# Designing a nanobody against RaiA

A tyrosine, set on a helix amid a cluster of aspartates, marks this site on RaiA, a ribosome-associated translation inhibitor from the Patescibacteria group. The structures and changes in binding described here all come from computation, not measurement.

Target sequence: MKLESIKYTGIESSPALNEYVEEKIATLSKYVENFGTPRDIRVELEKTTHHHQTGPFFRAEANINIPGHFFRAEQTADDIYDAIDMLKNDLERQLSDYSDKLRTKKRDGGQEMKNMLNYDESVGE

Starting nanobody: QVQLVESGGGLVQAGGSLRLSCAASGFTVSTANMYWYRQAPGKEREWVAAILKSYGYTEYADSVKGRFTISRDNAKNTVYLQMNSLKPEDTAVYYCYVKLSSDYWGQGTQVTVSA

Folding the sequences together gives this model.
Amino acid sequence: MKLESIKYTGIESSPALNEYVEEKIATLSKYVENFGTPRDIRVELEKTTHHHQTGPFFRAEANINIPGHFFRAEQTADDIYDAIDMLKNDLERQLSDYSDKLRTKKRDGGQEMKNMLNYDESVGE
Amino acid sequence: QVQLVESGGGLVQAGGSLRLSCAASGFTVSTANMYWYRQAPGKEREWVAAILKSYGYTEYADSVKGRFTISRDNAKNTVYLQMNSLKPEDTAVYYCYVKLSSDYWGQGTQVTVSA
């Protein structure tokens, strides 16, 4: 999975944040291995507007574009590193669910084709 | 018990500097996000600075950015607010704050900046 960009809004970029995002994104590569060529992921990190009484809040967003599908996740927290962790976990769940859906769809599609062609299958006829 | 004790406030001339301290007990400061707030007479309490548990990441309110620096000393379990280029508008009671299972506030320390 290829990190295309990190956009910073209301916070300054830093090597530490860049490395942390890259580290977390790298953990997602195993969920996209079978999607073909490297996927582009765009990340945004933002300090959001908040009431003066509550201190800063942070938003982390990611967009992953693959052939035929688009993933988006958004998470907020009072710690930017927590927001990034939650973002990674959300993306992990979405990618895993999609991979399982594709695997199930391919099996079901193949089975339906065989049944339709009256293949000599173990399924009772 | 969780306790926060601020110190270092006082009277200072405009353009001067002060360093506030927040001595913490009952928890380790490096494990929590730590905050400075301030409240001027007749105004709502406002956030000033934060230092996050993660990697010591810091953030500041726009009104103090470039003039104030939050830091921590893990060995002393203490958070600091270095205030430079002070203005009369910085006059307030300054509070240390942490959110753990509950909200904990220090007693506050008065900072008065004279013209």
């Amino acid at each position: 999975m290829k990190l295309e960009s990190i956009k910073y809004t209301g916070i300054e970029s830093s090597p530490a944040l860049n490395e942390y995002v890259e580290e977390k994104i790298a953990t997602l590569s195993k969920y996209v291995e079978n999607f073909g060529t490297p996927r582009d992921i765009r990340v945004e990190l933002e300090k959001t507007t908040h009431h003066h009484q509550t201190g800063p809040f942070f938003r982390a967003e990611a967009n992953i574009n693959i052939p035929g599908h688009f993933f988006r996740a958004e998470q907020t927290a009072d710690d930017i590193y927590d927001a990034i962790d939650m973002l990674k976990n959300d993306l992990e769940r979405q990618l895993s669910d999609y991979s399982d859906k594709l695997r199930t769809k391919k099996r079901d599609g193949g089975q339906e084709m065989k049944n339709m062609l009256n293949y000599d299958e173990s399924v009772g006829e | 018990q969780v306790q926060l004790v601020e110190s270092g406030g006082g009277l200072v001339q405009a353009g001067g500097s002060l360093r506030l301290s927040c001595a913490a007990s009952g928890f380790t400061v490096s494990t929590a996000n730590m905050y400075w707030y301030r409240q001027a007479p007749g105004k709502e309490r406002e956030w000033v600075a934060a230092i996050l548990k993660s990697y010591g990441y810091t953030e500041y309110a726009d009104s103090v950015k470039g003039r104030f620096t939050i830091s921590r000393d893990n060995a002393k379990n203490t958070v600091y607010l270095q205030m430079n280029s002070l203005k009369p508008e910085d006059t307030a009671v300054y509070y240390c704050y942490v959110k753990l299972s509950s909200d904990y506030w220090g007693q506050g320390t008065q900072v008065t900046v004279s013209a």

Numbering is sequential along each chain and follows no antibody scheme. The nanobody's CDR2 loop meets that tyrosine, target Tyr81, and nearby Asp79 and Asp82, while its framework lies along target residues His52 to Pro56. Every swap is in the binder, and each candidate is compared with the reference, the best design so far.

## 1. Positions 33, 52 and 55

Swapping asparagine 33 to tyrosine, leucine 52 to histidine and tyrosine 55 to valine ranks far lower. In the reference, CDR1 residue Asn33 hydrogen-bonds to the backbone of target Asp78. In CDR2, Leu52 rests against target Phe58 and Asp79, and Tyr55 against target Tyr20 and Tyr81. The candidate has no reliable pose, and no single swap can be blamed.

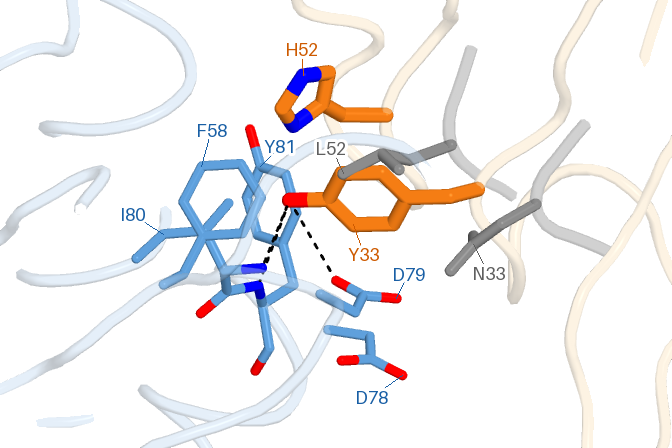
Leucine 52 to histidine and asparagine 33 to tyrosine near target Phe58, Asp78 and Asp79, with old side chains gray, new ones orange and target residues blue. In every panel, a dashed line is a polar contact in that particular model; the text counts only contacts that most of the models share.

## 2. Position 52

Changing only leucine 52 to arginine is predicted to weaken binding greatly. No convincing complex emerges. Despite the nearby aspartates, a long, charged side chain probably fits poorly where leucine meets target Phe58.

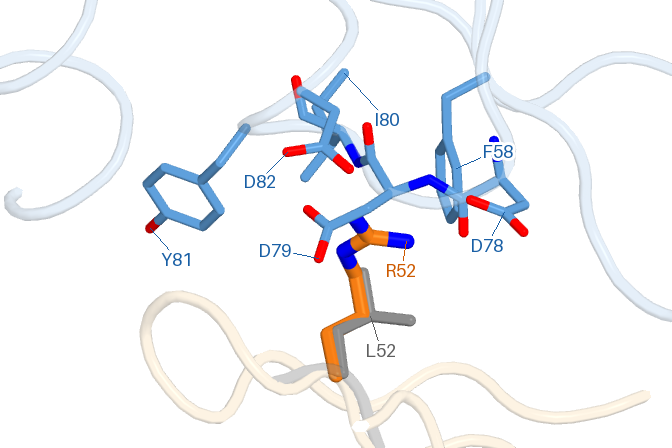
Leucine 52 to arginine, overlaid on the reference pose near target Phe58 and Asp79.

## 3. Positions 52, 55 and 57

With leucine 52 to alanine, tyrosine 55 to glycine and tyrosine 57 to tryptophan, the candidate is a far poorer predicted binder. It cannot be placed with confidence. Two swaps strip away nonpolar surface, while the third enlarges a CDR2 ring already touching target Leu17, Phe58, Ile80 and Tyr81.

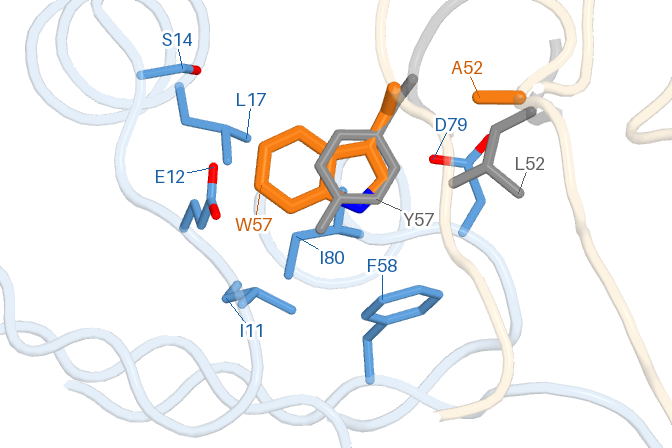
Tyrosine 57 to tryptophan and leucine 52 to alanine, overlaid on the reference pose near target Leu17, Phe58 and Ile80.

## 4. Positions 52, 55 and 59

Combining leucine 52 to lysine, tyrosine 55 to isoleucine and glutamate 59 to asparagine is far inferior by the score. The pose becomes uncertain. Besides altering two packing residues, this removes the charge that CDR2 residue Glu59 uses in a salt bridge with target Lys47.

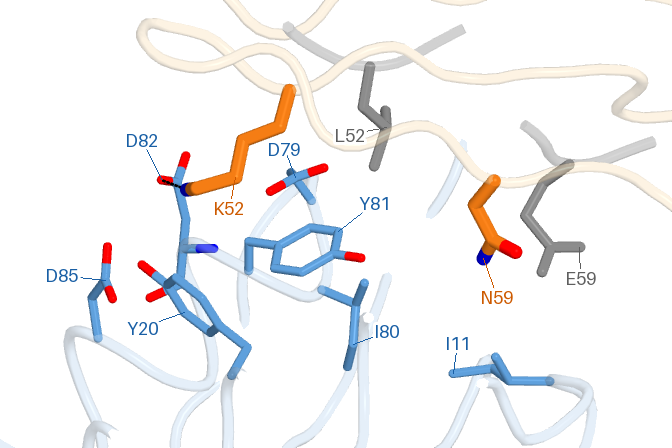
Leucine 52 to lysine and glutamate 59 to asparagine, with target Ile11, Asp79 and Tyr81.

## 5. Position 35

Swapping tyrosine 35 to asparagine is expected to give a much weaker binder. This CDR1 ring lies against target Pro56, and without it there is no dependable pose. A small amide probably cannot fill the same space.

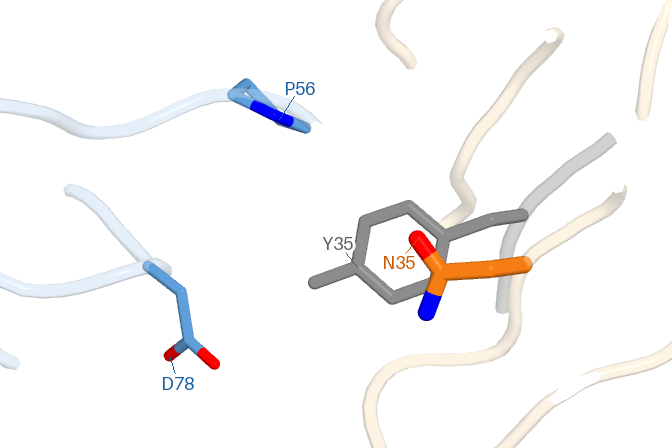
Tyrosine 35 to asparagine beside target Pro56 and Asp78.

## 6. Position 55

Changing tyrosine 55 to phenylalanine ranks higher. The new ring touches target Tyr20 and Tyr81 just as the old one does, so the contacts do not explain the gain, though the hydroxyl appears dispensable. Phe55 joins the reference.

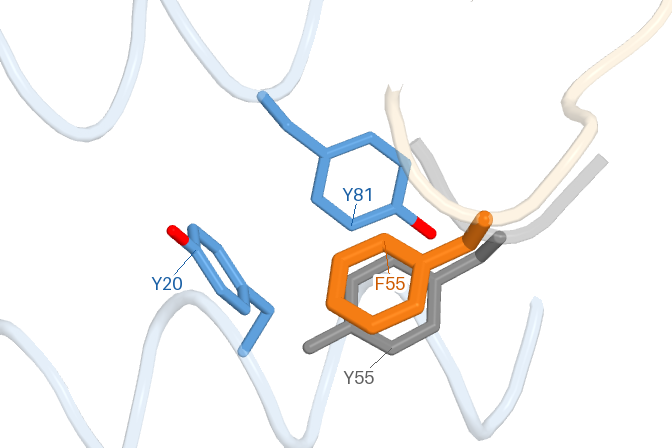
Tyrosine 55 to phenylalanine beside target Tyr20 and Tyr81.

## 7. Position 57

The swap of tyrosine 57 to histidine is predicted to strengthen binding. The smaller ring keeps target Ile80 and Tyr81 but lets go of Phe58. It may fit more comfortably, although the contacts alone give no reason for the gain. His57 is carried forward.

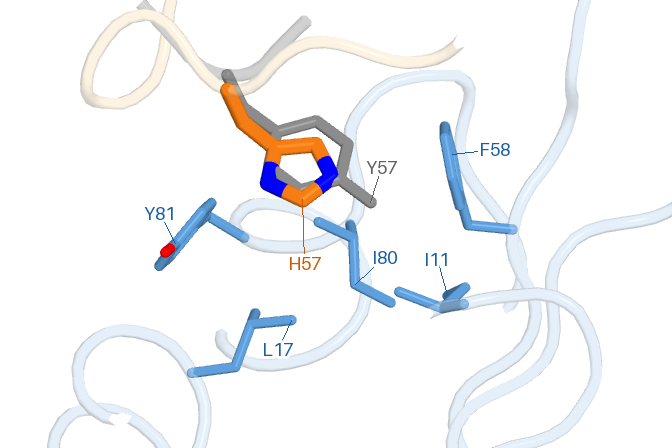
Tyrosine 57 to histidine among target Phe58, Ile80 and Tyr81.

## 8. Positions 32, 50 and 99

Together, alanine 32 to valine, alanine 50 to valine and lysine 99 to arginine make a better predicted binder. Position 32 in CDR1 has no lasting target contact either way, and position 50 in CDR2 still only grazes target Pro56. In CDR3, Arg99 forms a salt bridge with target Asp78 that lysine lacks, while binder Tyr35 loses its packing against Pro56. The bridge is a plausible source of the gain, but no candidate isolates it. All three swaps enter the reference.

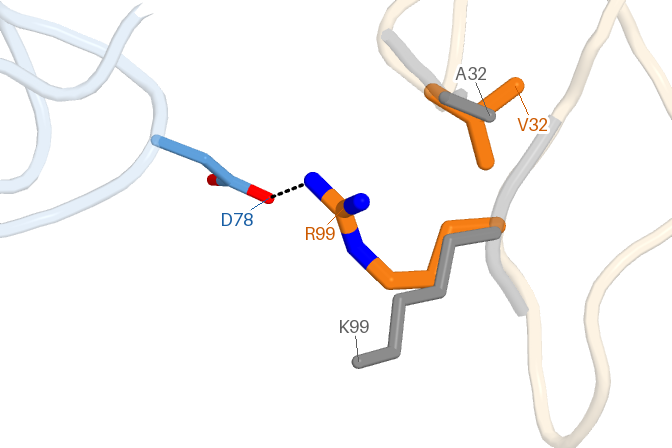
Lysine 99 to arginine and alanine 32 to valine, with target Asp78.

## 9. Positions 52, 55 and 59

Swapping leucine 52 to threonine, phenylalanine 55 to tryptophan and glutamate 59 to valine ranks far lower. No trustworthy pose remains. Valine cannot pair with target Lys47, but the altered shapes at 52 and 55 could matter as much.

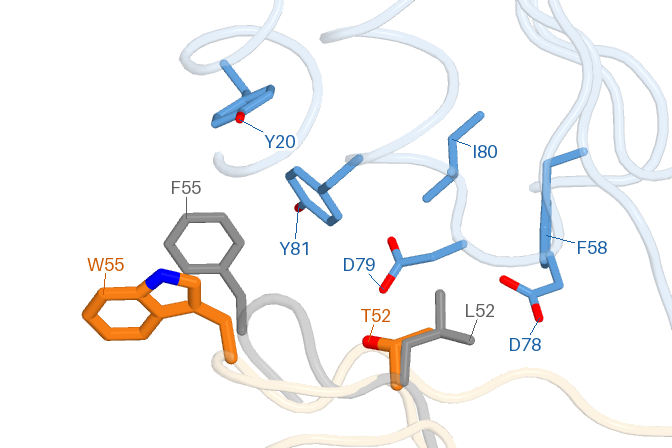
Phenylalanine 55 to tryptophan and leucine 52 to threonine, overlaid on the reference pose near target Tyr20, Phe58 and Tyr81.

## 10. Position 55

Changing phenylalanine 55 to valine is inferior by the score. Valine still touches target Tyr81 but loses Tyr20, which suggests that it is too short to span both rings.

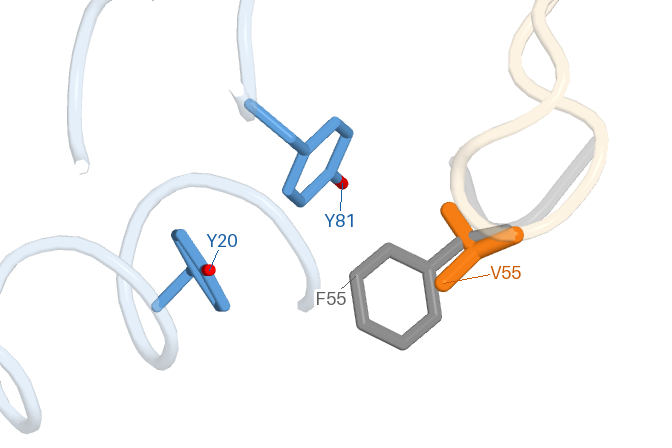
Phenylalanine 55 to valine beside target Tyr20 and Tyr81.

## 11. Position 52

On its own, leucine 52 to lysine is expected to give a far weaker binder. As with arginine, the model finds no settled pose. The spot against target Phe58 and Asp79 seems to suit leucine's compact, nonpolar shape more than a flexible, charged chain.

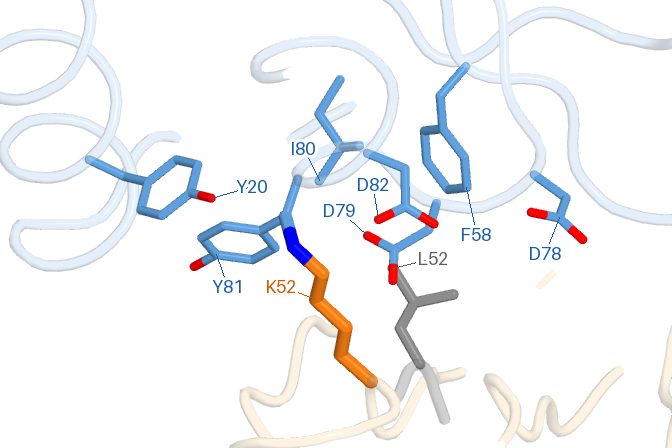
Leucine 52 to lysine near target Phe58, Asp78 and Asp79.

## 12. Position 99

Swapping arginine 99 to tyrosine is predicted to weaken binding sharply. The salt bridge with target Asp78 disappears, tyrosine finds no steady partner, and the nanobody shifts. Binder Asn33, Glu44 and Trp47 lose hydrogen bonds to target Asp78, Gln53 and His52, respectively. Since earlier references hold their pose with lysine and no bridge, the ring's bulk or lack of charge may also matter.

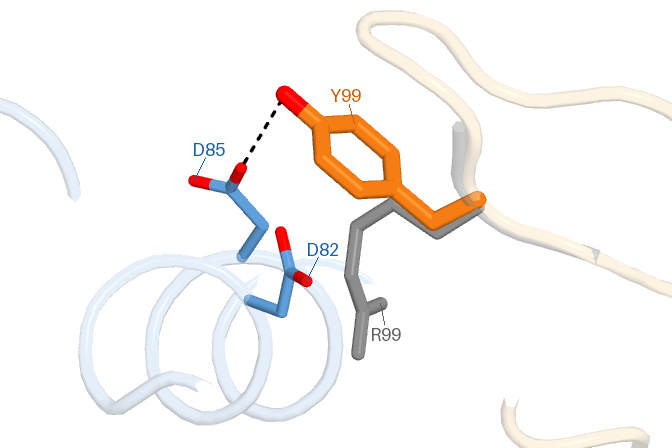
Arginine 99 to tyrosine, with the old binder overlaid on the new pose near target Asp82 and Asp85.

## 13. Position 54

The swap of serine 54 to glutamate ranks far lower. This CDR2 serine hydrogen-bonds to target Asp79 through both side chain and backbone, and sits against Tyr81. Glutamate keeps none of this, plausibly because it is larger and repelled by the aspartates. The pose moves, breaking the same Asn33, Glu44 and Trp47 bonds as in candidate 12.

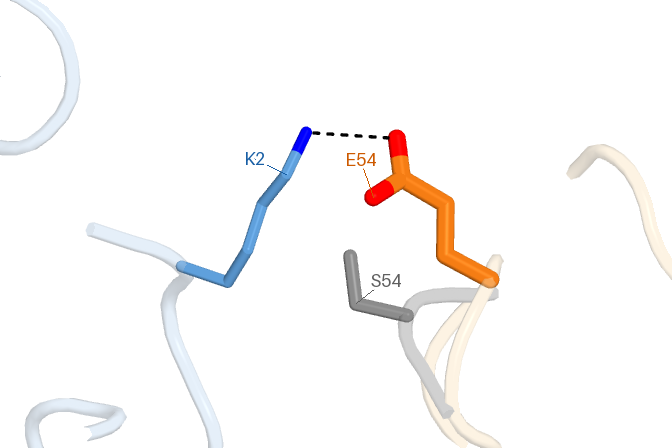
Serine 54 to glutamate, with the old binder overlaid on the new pose near target Lys2.

## 14. Position 57

Changing histidine 57 to isoleucine makes a much poorer predicted binder. Histidine now packs against target Tyr81, which isoleucine only brushes. Binder Val50 gains packing on target Pro56, but Phe55 loses target Tyr20, Glu59 loses target Phe58, and Tyr37 loses its hydrogen bond to the target Gly55 backbone. A flat ring, whether histidine or tyrosine, may seat the loop better than a branched chain.

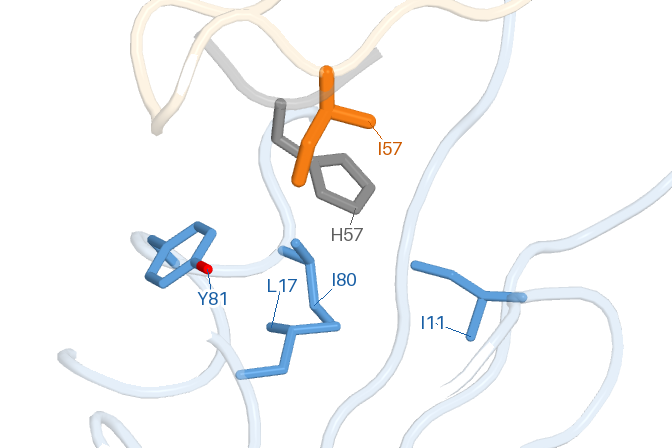
Histidine 57 to isoleucine near target Leu17, Ile80 and Tyr81.

## 15. Positions 35, 54 and 55

The combination of tyrosine 35 to phenylalanine, serine 54 to threonine and phenylalanine 55 to tyrosine is far inferior by the score. Phe35 gains packing on target Gly55 and Pro56. Thr54 keeps a side-chain bond to target Asp79 but loses the backbone one, and Tyr55 misses target Tyr20. New packing appears elsewhere, including His57 against target Leu17, yet hydrogen bonds from binder Asn33, Glu44 and Trp47 break again. Even conservative swaps can add up badly, though each one's share is unknown.

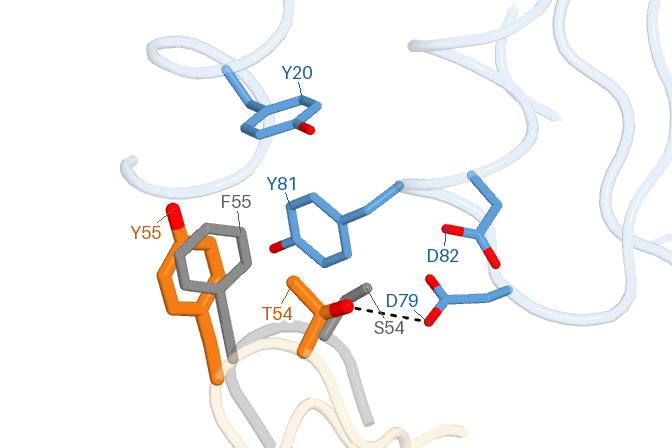
Serine 54 to threonine and phenylalanine 55 to tyrosine near target Tyr20, Asp79 and Tyr81.

## 16. Positions 33, 52 and 59

Swapping asparagine 33 to leucine, leucine 52 to aspartate and glutamate 59 to tyrosine is expected to give a far weaker binder. Its placement is unresolved. The swaps remove side-chain partners for target Asp78 and Lys47 and put a negative charge near Asp79, any of which could hurt.

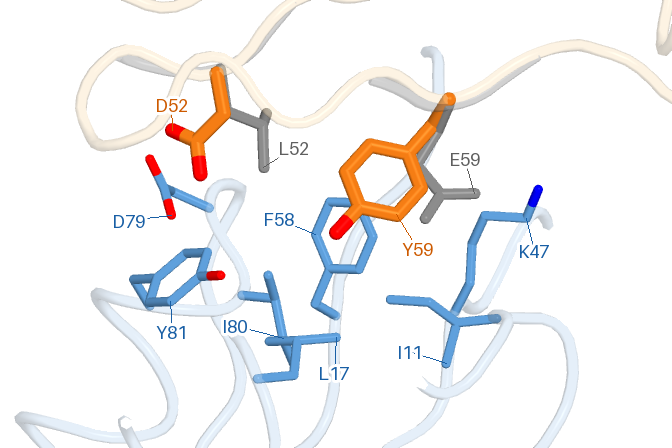
Glutamate 59 to tyrosine and leucine 52 to aspartate, overlaid on the reference pose near target Lys47, Phe58 and Asp79.

## 17. Positions 33, 55 and 59

With asparagine 33 to aspartate, phenylalanine 55 to proline and glutamate 59 to aspartate, the candidate ranks far lower. No credible pose is found. Asp33 may repel target Asp78, proline removes a ring and constrains the loop, and the shorter Asp59 may fall short of target Lys47. These effects cannot be separated.

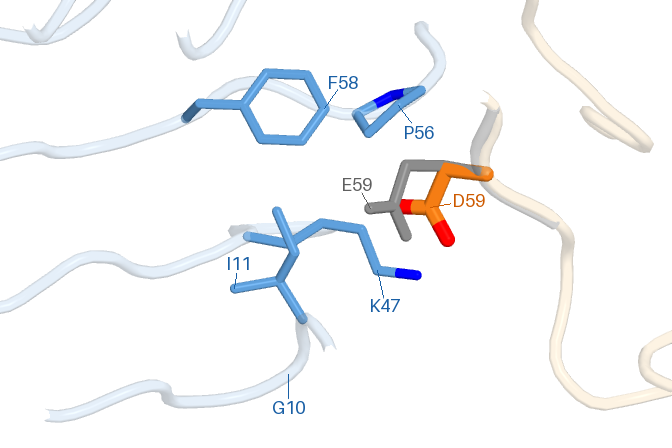
Glutamate 59 to aspartate, overlaid on the reference pose near target Ile11, Lys47 and Phe58.

## The resulting design

Candidate 8 is the best overall, carrying Val32, Val50, Phe55, His57 and Arg99. It ranks far higher than the start, and its interface is predicted with confidence.

Final nanobody: QVQLVESGGGLVQAGGSLRLSCAASGFTVSTVNMYWYRQAPGKEREWVAVILKSFGHTEYADSVKGRFTISRDNAKNTVYLQMNSLKPEDTAVYYCYVRLSSDYWGQGTQVTVSA

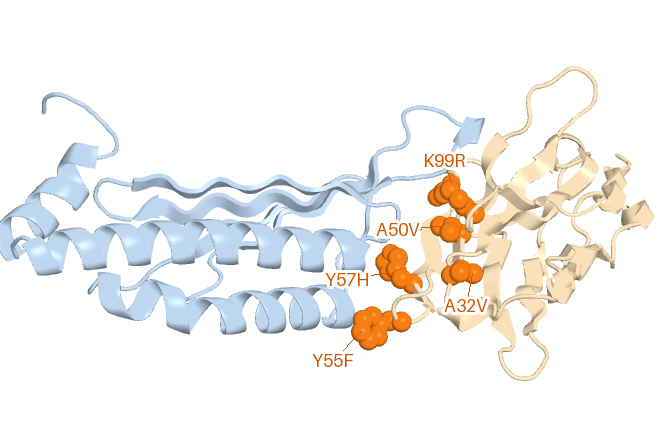
The whole final complex, with the target pale blue, the binder pale orange and side chains that differ from the start as orange spheres.

## What this target wants

The predictions favor a close-fitting CDR2: leucine at 52 against target Phe58, a small serine at 54 bonded to target Asp79, phenylalanine at 55 spanning target Tyr20 and Tyr81, and histidine at 57 against Tyr81.

Complementary polar groups surround this core. Binder Arg99 and Asn33 engage target Asp78, Lys53 pairs with target Asp79 and Asp82, and Glu59 pairs with target Lys47. Framework residues Tyr37, Glu44, Glu46 and Trp47 hold the target's His52 to Pro56 stretch. Lys53 and these framework residues are never varied, and positions 33 and 59 change only alongside others, so their preferences are less certain.

The predictions argue against lysine or arginine at 52, glutamate at 54, valine at 55, isoleucine at 57, tyrosine at 99 and asparagine in place of Tyr35. Even beside an acidic patch, positive charge is favored only at particular positions.